A lysine stands out from a helix at this binding site, with an aspartate about one turn away and small nonpolar side chains close by. It belongs to the target, a MurR/RpiR family transcriptional regulator from Mesorhizobium, of which the sequence shown may be a single domain. The binder is a 112-residue nanobody. All structures and binding effects here are computer predictions, not measurements.

Target sequence: MNKPRTLDEIKVAIAKRELVLPKAMEQVARKILEKPEIAAFDSTSVVACRCHVGTSTVSRLARHLGFANYRELRRVFQDHLRTQSLKTSDMRMPAF

Starting nanobody: EVQLVESGGGLVQAGGSLRLSCVASGIIPRELDGAWYRQPPGNERDWVATILPSLTVYADSVKGRFTVSRDNAKNTLYLQMNSLEPEDTATYYCWDLETFIWGQGTLVTVSS

Backbone model:
């Protein structure tokens, strides 16, 4: 299966409805797409807490998107933020 | 609480052009990541185009005729529609890709 490798590819696949997100996974996706630093820096359990879902939902989202685990999905967000830091001063990273 | 309001719809002759606007308010991102969809009468909502900071993609049916753009200073996405056909008749919606919020839609009618 064609799986997205970058944050932009994930966003396009969702918009085209090539990735269909069950309700609980959508809650996680919305939060981390709106605020990528959550995915990049928080643990699975913290992400689950912020999104009001079970921790298994966070792990299942990563697999649903085609990643082996949440750690690999997290890397996508970390790469995104690193790239944004190089291109613009308007990154929405936490100050601390 | 992002709110999206589309405008610019109306009646246009086949071959004509129209520009739709989608204004975002509330929590205003520095760049809108968004998509345009359309719902023809009696049909399901179809994807039209997506705009991200680094790329723009279009559905095959509109490629070469429609152009999406943004004005970050105004928190506005645009859809420029050229060479309109009767099959483009639909209610057009914008959708914020980060919050999953929809606009209310604007009707475009293309007469032959």
């Amino acid at each position: 299966m064609n799986k997205p490798r970058t944050l932009d590819e994930i966003k396009v696949a969702i918009a085209k409805r090539e990735l269909v997100l069950p309700k609980a996974m959508e809650q996680v996706a919305r939060k981390i797409l709106e605020k990528p630093e959550i995915a990049a820096f928080d643990s699975t359990s913290v992400v689950a807490c912020r999104c009001h879902v079970g921790t298994s939902t966070v792990s299942r989202l990563a697999r649903h998107l085609g990643f082996a685990n949440y750690r690999e999905l997290r890397r996508v967000f970390q790469d995104h933020l690193r790239t944004q830091s190089l291109k613009t001063s308007d990154m929405r990273m936490p100050a601390f | 609480e992002v709110q999206l309001v589309e405008s610019g719809g109306g009646l246009v002759q086949a071959g004509g052009s129209l520009r739709l606007s989608c204004v975002a308010s509330g929590i205003i991102p520095r760049e809108l990541d968004g998509a345009w969809y359309r719902q023809p009468p009696g049909n399901e909502r179809d994807w039209v185009a997506t705009i991200l900071p680094s790329l723009t993609v279009y559905a095959d049916s509109v490629k070469g005729r429609f152009t999406v753009s943004r004005d970050n200073a105004k928190n506005t996405l645009y859809l420029q529609m050229n060479s309109l056909e009767p099959e483009d008749t639909a209610t057009y919606y914008c959708w914020d890709l980060e919050t999953f919020i929809w606009g209310q839609g604007t009707l475009v009618t293309v007469s032959s």

Residues are numbered sequentially along each chain, not by an antibody scheme. At the start, the nanobody's D33 and E98 form salt bridges with that lysine, target K11. Its CDR2 loop lies against target D8 and V12, its framework reaches target A15, K16 and R17, and CDR3 adds nonpolar contacts. Each trial mutates the parent sequence, meaning the best design so far, and is compared with it.

Trial 1. What happens when the nanobody's CDR3 receives the mutation F100→L?

Result: The design ranks worse. In the parent sequence, F100 packs against target I14, E26, R30 and L33. With leucine, the nanobody has no reliable placement, so there are no new contacts to compare. Leucine is also hydrophobic, but it probably cannot cover this patch as a broad, flat ring does. F100 stays.

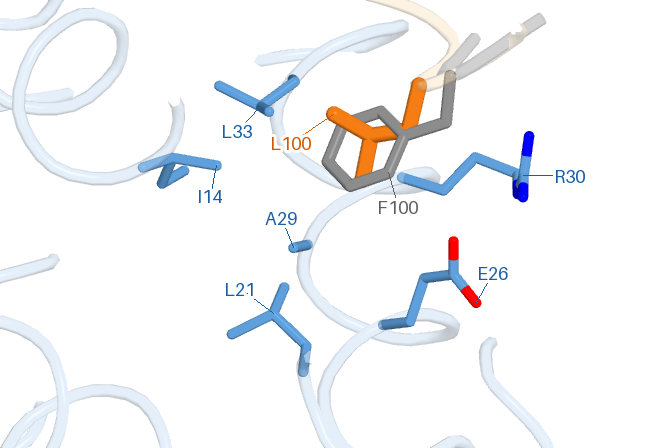
F100→L near target I14, E26, R30 and L33, with the old side chain gray, the new one orange and target residues blue. Dashes in these pictures mark polar contacts in a single prediction; the text counts only contacts that most of the models share.

Trial 2. How does the nanobody fare with R30→S in CDR1 together with W95→S in CDR3?

Result: The pair is predicted to diminish binding greatly. The nanobody's R30 sits near target R92, a like charge, and its W95 rests on target A15. The variant yields no trustworthy complex. Serine could relieve the repulsion at position 30, but it removes a large packing surface at position 95. This trial cannot separate the two effects, and neither mutation is kept.

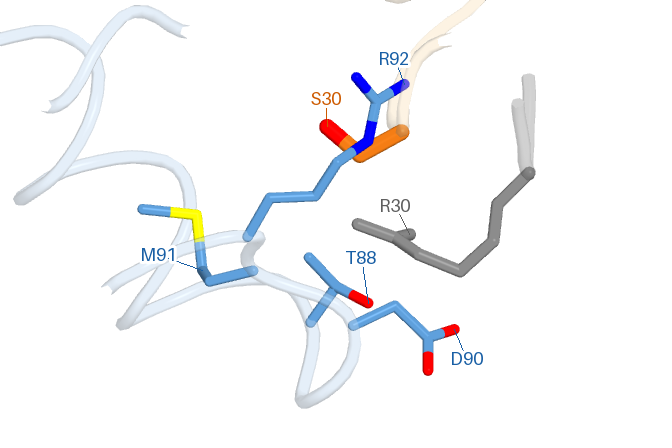
R30→S near target D90, M91 and R92, with the variant laid onto the earlier design's pose.

Trial 3. What do L52→V in CDR2 and L97→Y in CDR3 do together?

Result: The modelled interface improves. Binder V52 packs on target D8 and K11, as leucine does. Y97 retains the old contacts with K11 and A15, reaches L33 and adds a hydrogen bond to the K11 backbone. The nanobody also shifts, bringing its T50 onto target V12 and its L55 onto D8, while the S54 backbone gains a hydrogen bond to D8. A shorter residue at 52 may let CDR2 settle closer, and a longer one at 97 may span more surface, but neither can be credited alone. Both enter the parent sequence.

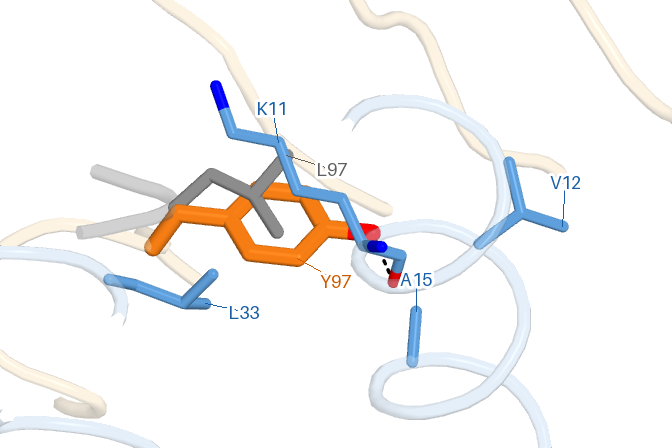
L97→Y beside target K11, V12, A15 and L33.

Trial 4. What is the effect of P53→Y in CDR2?

Result: The variant ranks far worse. Binder P53 packs against target D8, whereas the tyrosine version cannot be positioned with confidence. Proline is compact and restricts the backbone, so replacing it with a large aromatic residue may both loosen the loop and crowd the contact. The mutation is dropped.

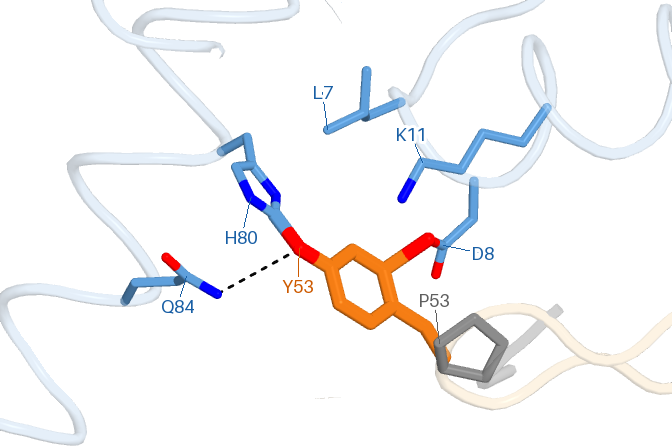
P53→Y with target L7, D8, K11, H80 and Q84.

Trial 5. What follows from making V52→L and P53→I side by side in CDR2?

Result: The modelled interaction gets much weaker. The restored L52 still packs on target D8 and K11, but I53 gives up proline's contact with D8 and only grazes target Q84. The nanobody moves: its Y37 gains packing on target A15, but Y37 and R45 leave L19, and T50 leaves V12. Extra bulk in this loop seems to unseat distant parts of the interface, although each mutation's share is unclear. The parent sequence is unchanged.

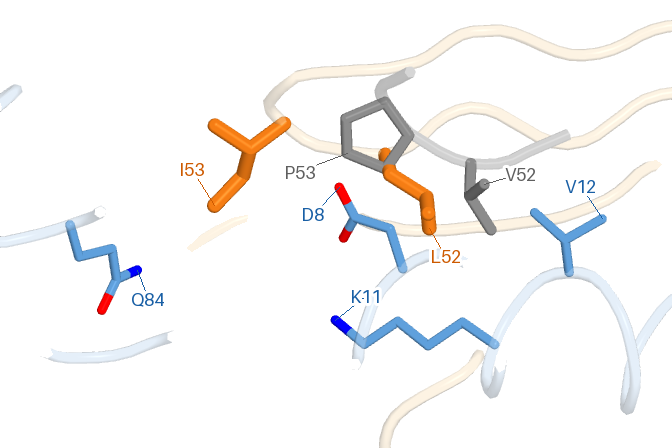
V52→L and P53→I with target D8, K11, V12 and Q84.

Trial 6. How does the design respond to W95→F in CDR3?

Result: Predicted binding falls sharply. Binder W95 lies against target A15 and E18, and with phenylalanine no dependable binding arrangement emerges. Aromatic character alone appears insufficient. Alanine's tiny side chain leaves room above the helix that tryptophan's double ring may be needed to fill, which would also fit the outcome with serine in trial 2. W95 is retained.

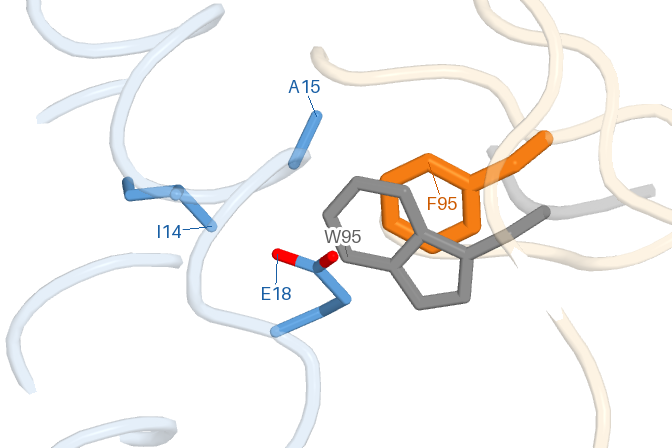
W95→F next to target I14, A15 and E18.

Trial 7. What does F100→P in CDR3 do?

Result: The modelled interface deteriorates severely. In this parent sequence, F100 touches target I14, E26, A29, R30 and L33. The proline variant has no convincing fit to the target. Proline offers little reach into that patch and may also bend CDR3 unfavorably. As with leucine, losing the aromatic ring is a likely cause, and the mutation is discarded.

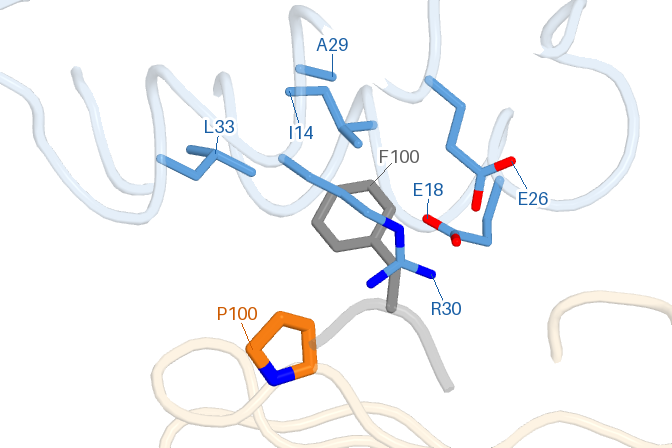
F100→P with target I14, E18, E26, A29, R30 and L33.

Trial 8. What comes of D33→E in CDR1?

Result: This mutation is predicted to boost binding. Binder D33 forms a salt bridge with target K11, and glutamate keeps that bridge while also packing against the lysine. There are apparent costs: E33 comes near the like charge of target D8, binder L55 loses D8 and E9, and binder W102 loses E18. The extra methylene presumably gives a fit to K11 that outweighs these losses. E33 joins the parent sequence.

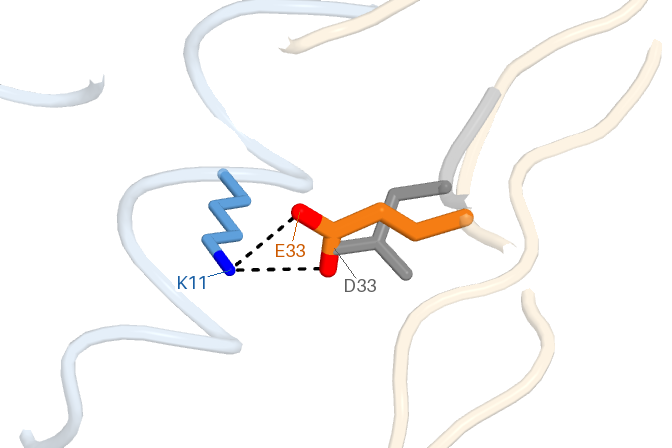
D33→E beside target K11.

Trial 9. How does Y97→M in CDR3 compare with the parent sequence?

Result: It ranks better. Methionine keeps tyrosine's packing on target K11 and L33 but loses the contact with A15 and the hydrogen bond to the K11 backbone. Elsewhere, binder V52 and L55 gain target V12, while binder W47 loses A15. A slim, flexible side chain may suit the space between L33 and the nonpolar stem of K11, allowing CDR2 to close onto V12. The hydrogen bond seen in trial 3 is evidently dispensable in the model. M97 is carried forward.

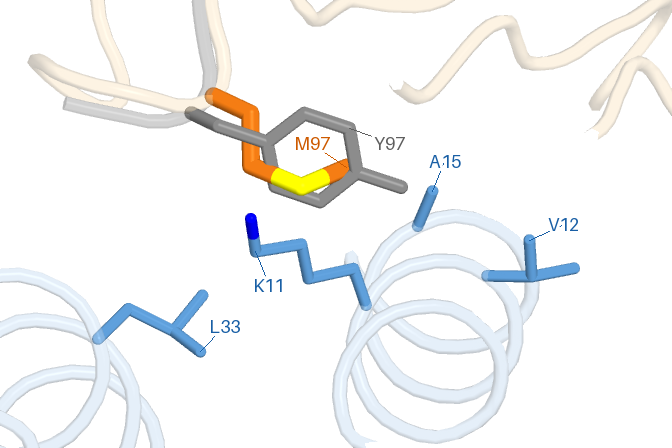
Y97→M with target K11, V12, A15 and L33.

Trial 10. What happens with L55→F in CDR2 and F100→Y in CDR3?

Result: The modelled interaction becomes far weaker. Binder F55 extends leucine's contact with target V12 to D8 and E9. Y100 holds on to E18, E26 and R30 but loses the nonpolar I14, A29 and L33, and binder M97 also loses L33. New packing of binder S54 on D8 and a hydrogen bond from the T99 backbone to target R30 do not compensate. Tyrosine's hydroxyl may keep the ring out of the hydrophobic patch, though F55 could contribute too. Both mutations are set aside.

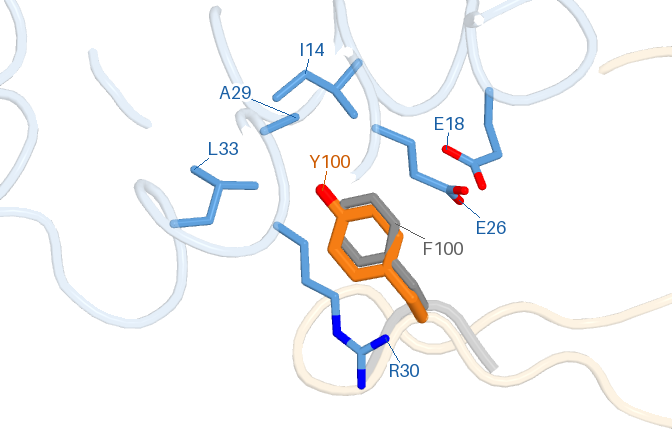
F100→Y with target I14, E18, E26, A29, R30 and L33.

Trial 11. What is the outcome of S54→R in CDR2?

Result: The modelled interface deteriorates. Binder S54 hydrogen-bonds to target D8 through both its backbone and its side chain. Arginine keeps only the backbone bond and places its positive charge near target K87, while binder V52 loses V12. An arginine might seem a natural partner for an aspartate, but it is probably too long to replace serine's short-range bond. S54 remains.

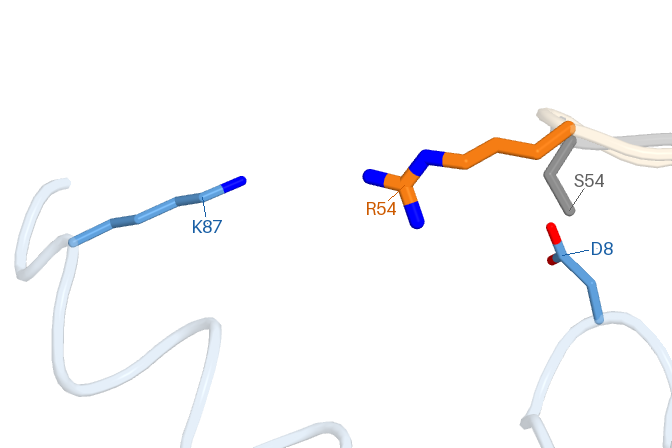
S54→R with target D8 and K87.

Trial 12. How do S54→D in CDR2 and F100→I in CDR3 fare as a pair?

Result: They rank much worse, and the position of the nanobody becomes uncertain. The parent sequence uses S54 to bond with target D8 and F100 to cover the patch around I14 and L33. Aspartate would put a negative charge beside D8, and isoleucine lacks the ring's broad face. Either could account for the outcome, and neither is adopted.

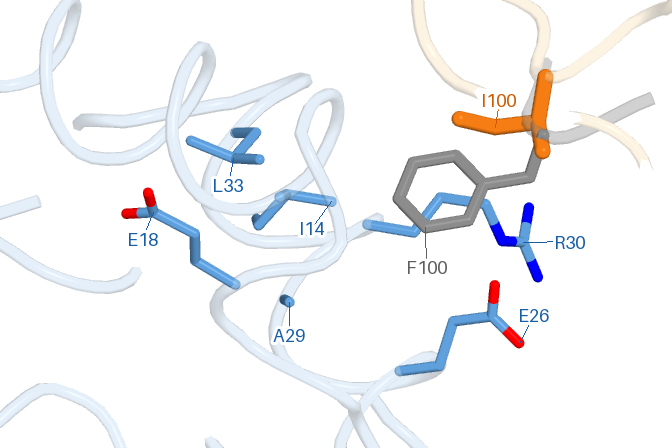
F100→I with target I14, E18, E26, A29, R30 and L33.

Trial 13. What if S54→R in CDR2 is combined with E98→R in CDR3?

Result: Predicted binding is about the same. R54 again keeps only its backbone bond to target D8 and approaches K87. Binder V52 loses V12, and L55 gains target E9. Binder E98 no longer has its starting salt bridge in this parent sequence, and R98 makes no lasting contact either. Comparison with trial 11 suggests that E98→R offsets the cost of S54→R, but the contacts do not show how. The parent sequence stands.

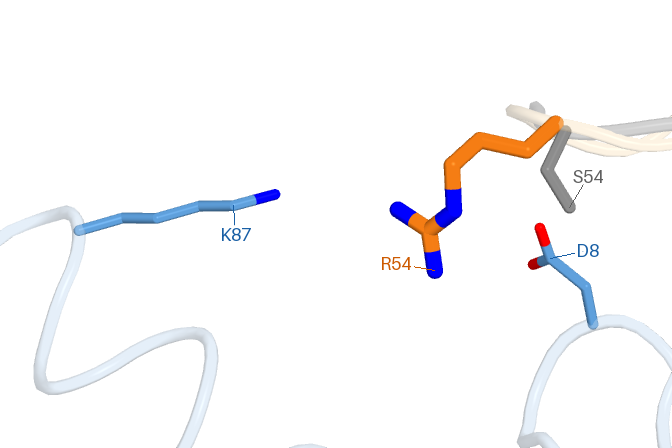
S54→R with target D8 and K87.

Trial 14. What does P53→I in CDR2 do by itself?

Result: The modelled interaction gets weaker. Proline's packing on target D8 dwindles to a faint touch with isoleucine, and binder L55 moves from target V12 to E9. Together with trials 4 and 5, this suggests that proline holds CDR2 in a shape that fits the helix. The drop is smaller than in trial 5, but the parent sequences differ, so the gap cannot be assigned firmly to V52→L. P53 is kept.

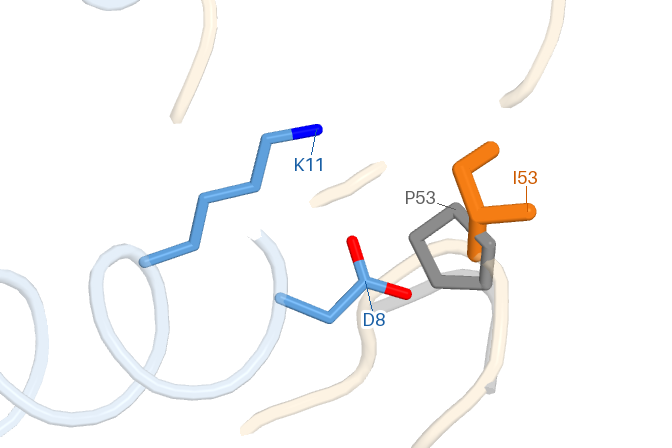
P53→I beside target D8 and K11.

Trial 15. What is the effect of L55→N in CDR2 with F100→H in CDR3?

Result: Together they are predicted to diminish binding substantially. Binder L55 normally rests on target V12, and F100 on the patch that includes I14, A29 and L33. The variant settles into no reliable arrangement. Both mutations bring polar groups to nonpolar surfaces, where shedding water would probably cost more than it returns. Their separate effects are unknown, and both are left behind.

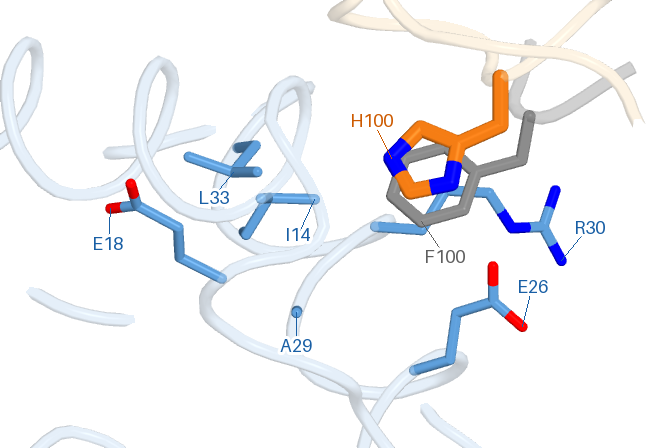
F100→H with target I14, E18, E26, A29, R30 and L33.

Trial 16. How does I28→G in CDR1 affect the design?

Result: The ranking is essentially unchanged. Neither isoleucine nor glycine at this binder position makes a persistent contact with the target, which probably explains why the side chain can go with so little effect. The parent sequence keeps I28.

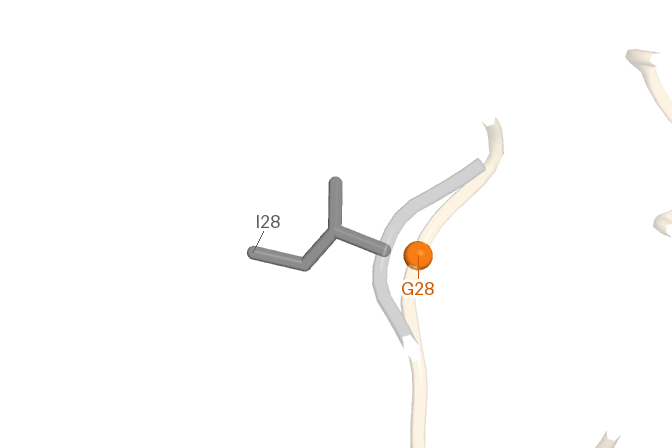
I28→G, with no target residue close enough to be drawn.

The best design overall comes from trial 9 and differs from the start by D33→E, L52→V and L97→M. It ranks far better than the starting nanobody, and its interface is predicted with confidence.

Final nanobody: EVQLVESGGGLVQAGGSLRLSCVASGIIPRELEGAWYRQPPGNERDWVATIVPSLTVYADSVKGRFTVSRDNAKNTLYLQMNSLEPEDTATYYCWDMETFIWGQGTLVTVSS

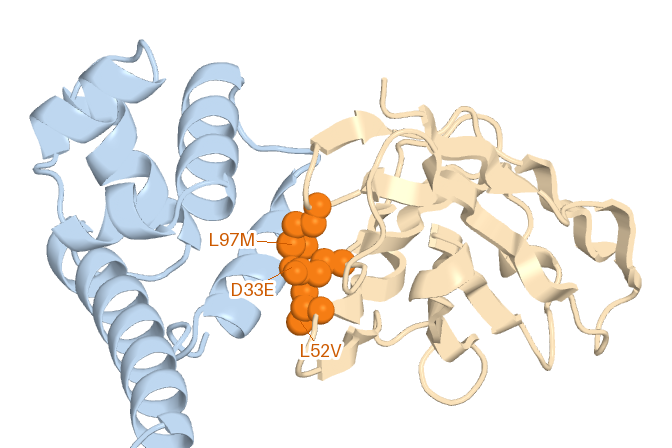
The whole final complex, with the target pale blue, the binder pale orange and side chains that differ from the start as orange spheres.

The predictions favor a binder that meets target K11 with both charge and packing: glutamate at 33 for the salt bridge, flexible methionine at 97 reaching across to L33, and valine at 52, although valine's benefit is never isolated. Against target D8, they favor proline at 53 and a small hydrogen-bonding serine at 54. Binder T50, V52, L55 and V57 gather around target V12, while framework Y37, R45, W47 and W102 cover the stretch from A15 to L19.

Two aromatic residues appear to anchor CDR3: tryptophan at 95 over target A15 and E18, and phenylalanine at 100 on the patch of I14, A29 and L33, bordered by E18, E26 and R30. The models argue against shrinking either ring, replacing P53 with a bulkier residue or putting arginine alone at 54. With less certainty, since the evidence comes from paired mutations, they also disfavor an acid at 54 and polar groups at 55 or 100.